Mutations in a minibinder designed against Cas5

The target was the CRISPR-associated protein Cas5 from Methanomicrobiales, or possibly one domain of it.

Target sequence: MNLLIISRPGVRIYHELRKSETAWYALRFYDPLETPIGIYISIGSLSAALSLASDLKYFIRKYGIDHFFEVKPGLFCTSAVAKSKYLTRDNASGKWPWKIYVQIDSNATINRYSTLPENGIIVVDGKTQGDYLIPVYCTEEEYVVFQYVF

Starting binder, 94 residues: MELKYKKLIEQGESLVNRTAKVFGEDDVDVKEARQILSQIKEIAEEKDPREGLRVSFRELVYALFRVISADPSQKELMKALQDLFASISEVFNS

The site on the target comprised the helix and tail from Glu141 to the terminal Phe150, a strand around Asn111 and Arg112, and a patch containing Arg8, Arg61 and Ile65. Nothing was measured at the bench: every structure and outcome was a computed prediction. Each mutant was built on and compared with the incumbent, the best design so far.

Mutant p.Glu32Ala/p.Phe92Tyr altered binder helices 2 and 4. Neither original residue had assignable contacts, because the starting design could not be placed reliably on the target. The mutant ranked about level and was not kept. Ala32 found no consistent partner, and Tyr92 only grazed target Phe150.

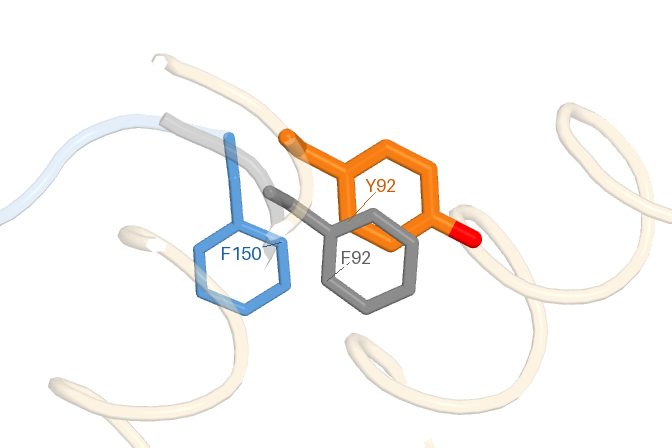
Binder p.Phe92Tyr beside target Phe150, with the old side chain gray, the new one orange and target residues blue. These views use one predicted model apiece and draw its polar contacts as dashes; the text counts only contacts that most of the models share.

Mutant p.Arg58Lys/p.Ile88Ala changed helices 3 and 4, again at residues whose contacts were unknown. It ranked higher and became the incumbent. Lys58 hydrogen-bonded to the backbone of target Phe150, and both new side chains lay against that residue. Smaller side chains may have made room for the target's tail, though neither mutation was tested alone.

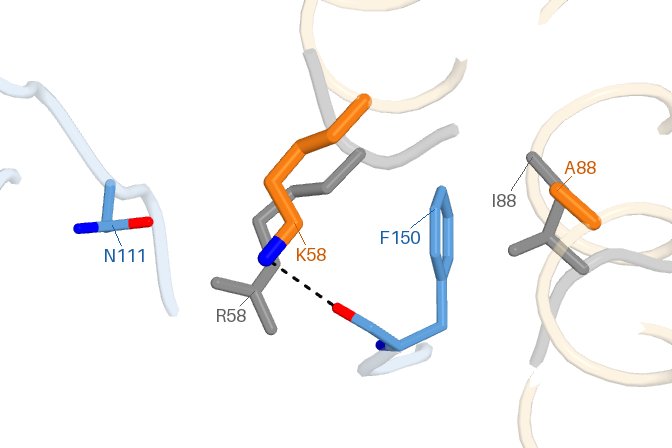
Binder p.Arg58Lys/p.Ile88Ala with target Asn111 and Phe150.

Next came p.Ala70Gln/p.Ser89Ala. Ala70 in helix 3 had brushed target Arg61 and Lys83, while Ser89 in helix 4 rested on target Tyr148 and Phe150. The pair was predicted to improve binding and was carried forward. Gln70 packed against and hydrogen-bonded to target Arg61, which also bonded to the backbone of binder Arg66, although binder Val28 and Glu32 lost contacts. Ala89 kept serine's aromatic neighbours. Longer reach at 70, a less polar group at 89, or both could have helped.

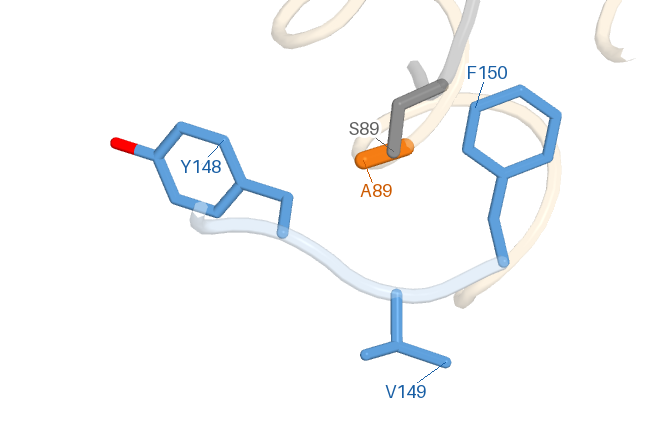
Binder p.Ser89Ala with target Tyr148, Val149 and Phe150.

In p.Asp27Gln/p.Ala89Gly, the replaced residues were a loop aspartate salt-bridged to target Arg61 and the alanine against target Tyr148 and Phe150. This mutant ranked far lower, and no dependable bound arrangement emerged. Glutamine lacks the negative charge, while glycine offers less packing surface and tends to loosen helices, so either could have been responsible.

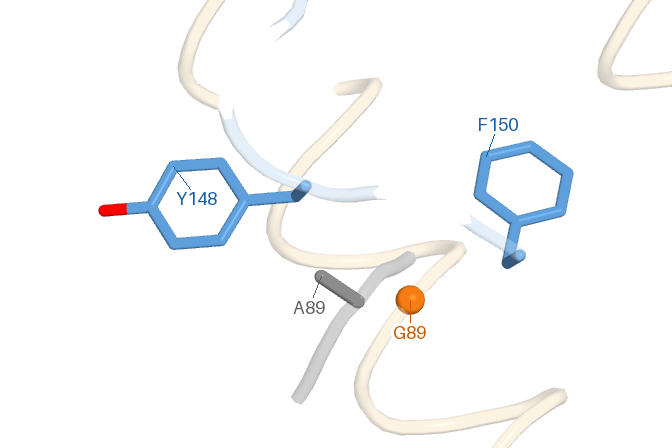
Binder p.Ala89Gly beside target Tyr148 and Phe150.

Mutant p.Asp27Gly/p.Lys58Glu replaced the same partner of target Arg61, along with the lysine that held target Phe150. It was expected to reduce affinity sharply. Its position on the target was uncertain, leaving no contacts to inspect. Losing the loop's acid may have mattered, and Glu58 may have repelled the carboxylate that ends the modelled target chain.

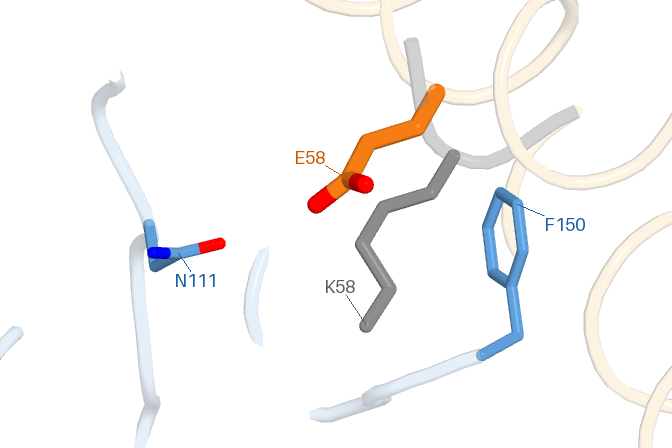
Binder p.Lys58Glu with target Asn111 and Phe150.

Both mutations in p.Gln82Glu/p.Phe92Ile lay in helix 4. Gln82 had hydrogen-bonded to the backbone of target Glu141 and touched Val144 and Val145, and Phe92 had leaned on target Phe150. The mutant underperformed in silico. Both new residues kept their packing partners, but the hydrogen bond disappeared, as did that from binder Arg54 to target Phe150. Glutamate cannot donate to a backbone carbonyl and brought charge toward an acidic helix, a plausible cost that could not be separated from the loss of the ring at 92.

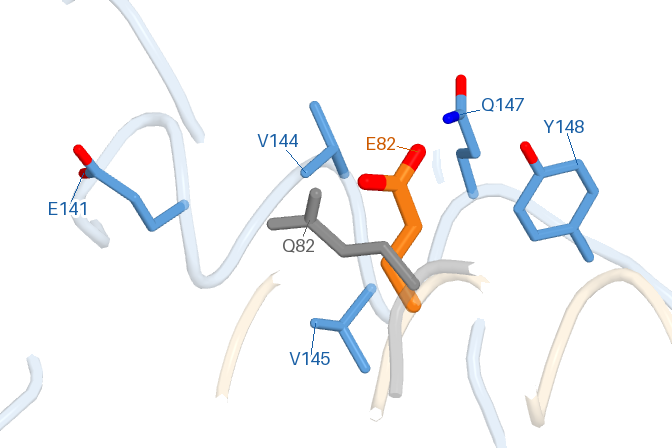
Binder p.Gln82Glu with target Glu141, Val144, Val145 and Tyr148.

The single mutation p.Tyr62Glu replaced a helix 3 ring that had rested against target Asn111 and Phe146. It outperformed the incumbent in silico by a wide margin and took its place. Glu62 retained those neighbours and engaged target Arg112 through packing, a salt bridge and a hydrogen bond to its backbone. Pairing an acid with this arginine probably drove the gain, which came despite binder Gln70 losing its hydrogen bond to target Arg61.

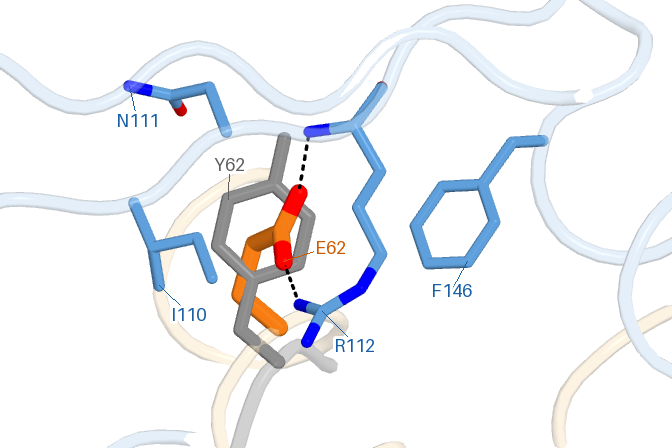
Binder p.Tyr62Glu with target Ile110, Asn111, Arg112 and Phe146.

Mutant p.Phe65Trp/p.Arg66Leu changed adjacent helix 3 residues. Phe65 had sat among target Arg112, Glu142, Val145 and Phe146. Arg66 had touched target Ile65 and bonded through its backbone to target Arg61, while lying near the like charges of Arg8 and Arg112. The combination was predicted to be very harmful. Trp65 kept the same neighbours and Leu66 kept only target Ile65, while binder Gln82 lost its hold on target Glu141 and Val145. The larger ring may have displaced the target helix, though the leucine's share was unknown.

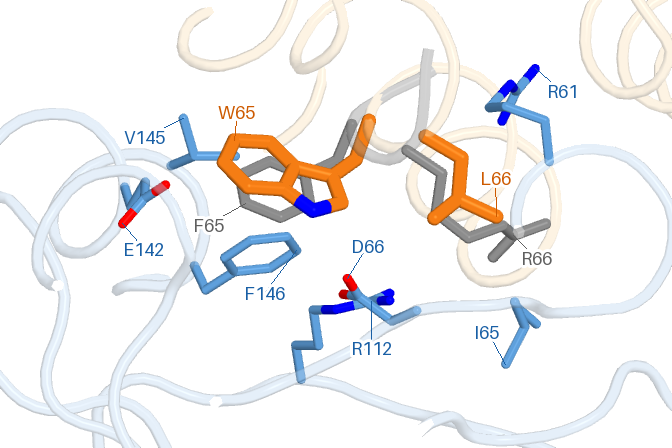
Binder p.Phe65Trp/p.Arg66Leu with target Arg61, Ile65, Arg112, Val145 and Phe146.

With p.Val28Ile, a helix 2 residue touching target Arg8 grew by one carbon. The change was predicted to be harmless but offered no advantage, so valine stayed. Ile28 met the same arginine, suggesting that the extra carbon had little to do.

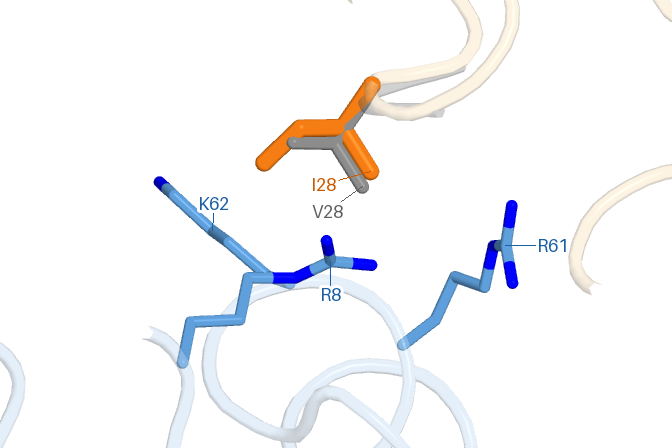
Binder p.Val28Ile with target Arg8, Arg61 and Lys62.

Mutant p.Asp27Arg reversed the charge of the loop residue paired with target Arg61. It was predicted to impair binding. Arg27 still touched that arginine, but now set positive charge beside positive charge, and binder Asp29 lost its own bridge to it. This isolated change supported a preference for an acid at 27, consistent with the earlier glutamine and glycine mutants.

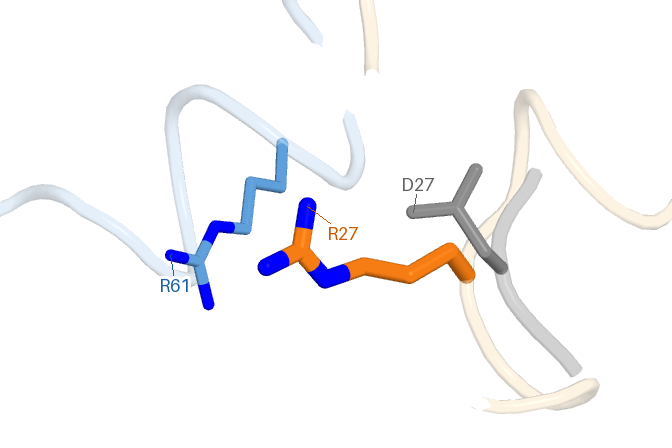
Binder p.Asp27Arg beside target Arg61.

In helix 3, p.Val61Glu/p.Arg66Lys replaced a valine that skimmed target Val145 and Phe146 and the arginine contacting target Arg61 and Ile65. A large reduction in affinity was expected. Glu61 reached target Phe150, and Lys66 bonded to the backbone of target Gly64 while remaining near Arg8. Binder Glu62 lost its hydrogen bond to target Arg112. An acid beside the hydrophobic tail may have been costly, but the lysine could also have contributed.

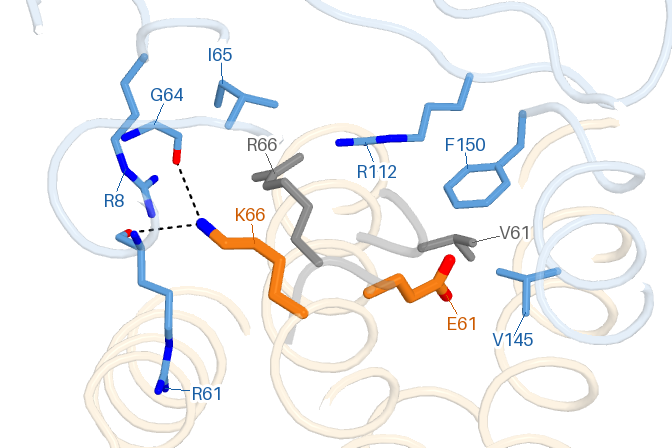
Binder p.Val61Glu/p.Arg66Lys with target Arg8, Gly64, Val145 and Phe150.

Mutant p.Asp29Glu/p.Ala86Gln lengthened two side chains. Asp29 in helix 2 had formed salt bridges with target Arg8 and Arg61, and Ala86 in helix 4 had touched target Tyr148. It ranked far below the incumbent. Glu29 bridged only to Arg8, and Gln86 stayed on Tyr148, while hydrogen bonds from binder Arg66 and Gln82 disappeared. Aspartate's shorter reach may have suited the arginines better, or the bulk at 86 may have shifted helix 4.

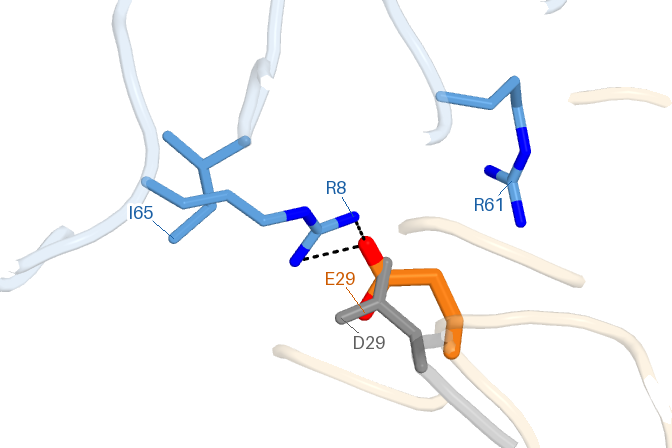
Binder p.Asp29Glu with target Arg8, Arg61 and Ile65.

Mutant p.Asp29His/p.Phe85Gln exchanged that bridging aspartate and a helix 4 ring nestled among target Val145, Phe146, Tyr148 and Phe150. In silico, it underperformed badly. His29 only hydrogen-bonded to target Arg8. Gln85 touched target Val145 and Phe150 and bonded to the Tyr148 backbone, but no longer met Phe146. Lost charge pairing and poorer hydrophobic packing were both plausible causes.

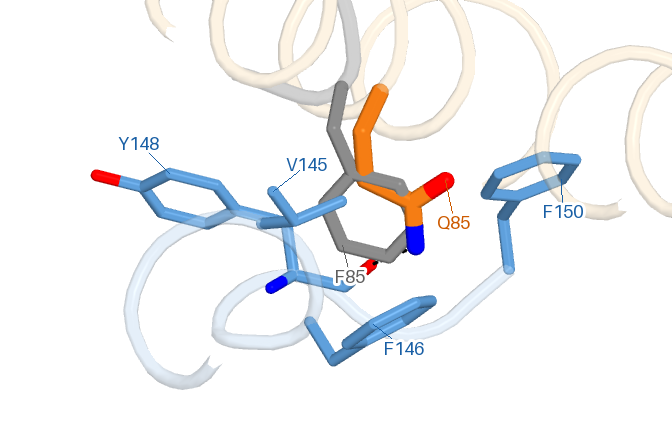
Binder p.Phe85Gln with target Val145, Phe146, Tyr148 and Phe150.

In p.Val61Arg/p.Glu62Asp, the original valine had lightly touched target Val145 and Phe146, and the glutamate had engaged target Asn111, Arg112 and Phe146. The ranking was essentially unchanged, and the incumbent stayed. Asp62 kept only the salt bridge to Arg112. Binder Arg61 spread over target Val145, Phe146 and Phe150, while binder Phe85 lost much of its packing. The gains may have offset the losses, with the salt bridge perhaps the main contribution of position 62.

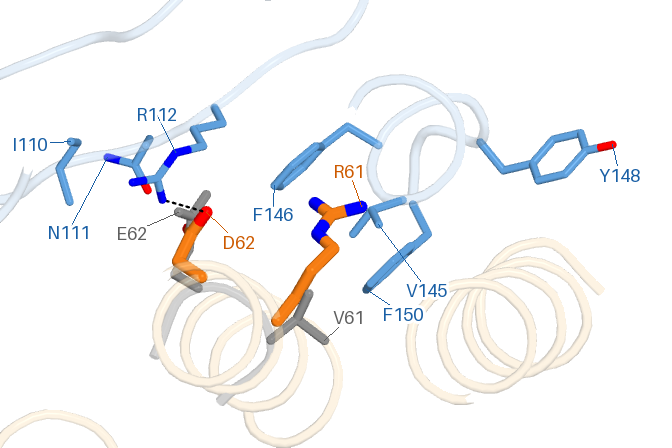
Binder p.Val61Arg/p.Glu62Asp with target Arg112, Val145, Phe146 and Phe150.

Mutant p.Arg66Ile/p.Gln70Phe put hydrophobic residues in helix 3, where Arg66 had contacted target Ile65 and both originals had met target Arg61. It was predicted to be neutral and was not adopted. Ile66 stayed against Ile65, and Phe70 lay on target Lys57, Arg61 and His67. Arginine at 66 thus seemed replaceable, at least alongside Phe70. The contacts did not explain why the added packing brought no gain.

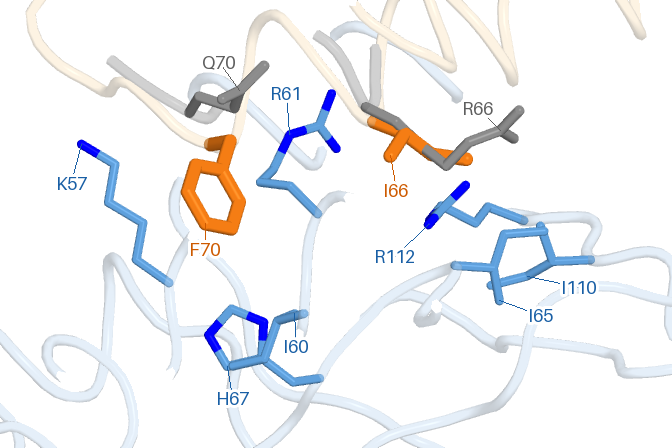
Binder p.Arg66Ile/p.Gln70Phe with target Lys57, Arg61, Ile65 and His67.

Mutant p.Asp29Asn/p.Arg54Lys altered the aspartate between target Arg8 and Arg61 and a helix 3 arginine that touched target Phe150 and bonded to its backbone. Binding was predicted to be severely impaired. Asn29 made only a hydrogen bond to Arg8, and Lys54 touched Phe150 without bonding to it. Although both swaps looked modest, each removed polar interactions, and either loss might have explained the drop.

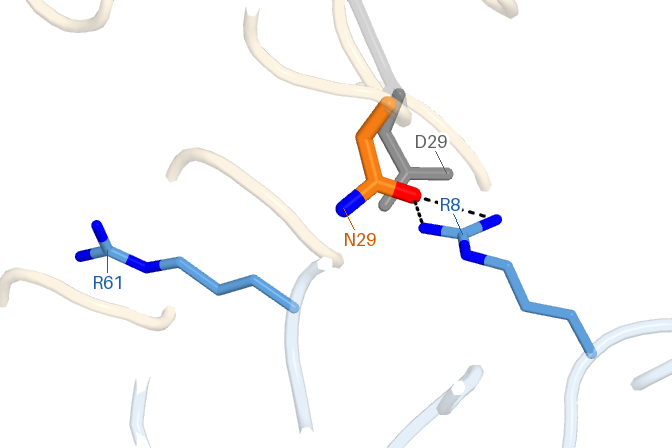
Binder p.Asp29Asn with target Arg8 and Arg61.

The best design overall carried p.Arg58Lys/p.Tyr62Glu/p.Ala70Gln/p.Ile88Ala/p.Ser89Ala. It ranked far higher than the start, and its interface was predicted with confidence.

Final sequence: MELKYKKLIEQGESLVNRTAKVFGEDDVDVKEARQILSQIKEIAEEKDPREGLRVSFKELVEALFRVISQDPSQKELMKALQDLFASAAEVFNS

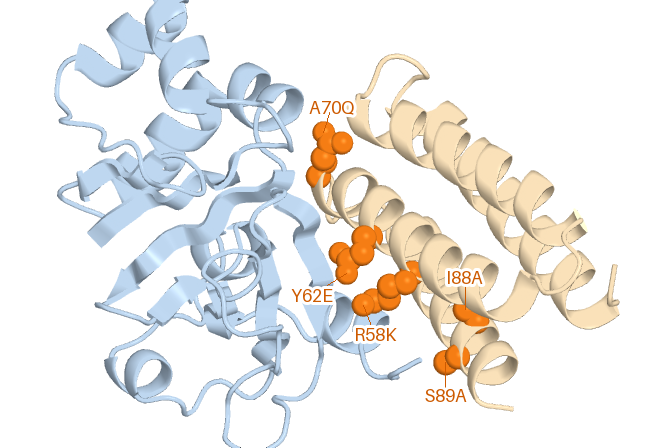
The whole final complex, with the target pale blue, the binder pale orange and side chains that differ from the start as orange spheres.

The predictions favored a binder that met the target's arginines with acids. The clearest case was binder Glu62 opposite target Arg112, where aspartate was tolerated alongside a second mutation. Binder Asp27 paired with target Arg61, and Asp29 with target Arg8 and Arg61. Every replacement of Asp29 lost the Arg61 bridge and ranked far lower, though none was tested alone.

Against the target's final helix and tail, the favored surface was largely hydrophobic, with phenylalanine at binder positions 65, 85 and 92 and small alanines at 86, 88 and 89. Polar binder residues bordered it: Arg54 and Lys58 beside target Phe150, and Gln82 donating a hydrogen bond to the target Glu141 backbone. These preferences came from paired mutations and were therefore less certain. Binder position 28 tolerated isoleucine, and 66 and 70 together accepted hydrophobic residues.

The predictions argued against a positive charge at binder position 27. More tentatively, they disfavored neutralizing 27 or 29, lengthening 29, placing acids at 58, 61 or 82, adding bulk at 65 or 86, making 85 polar and putting glycine at 89.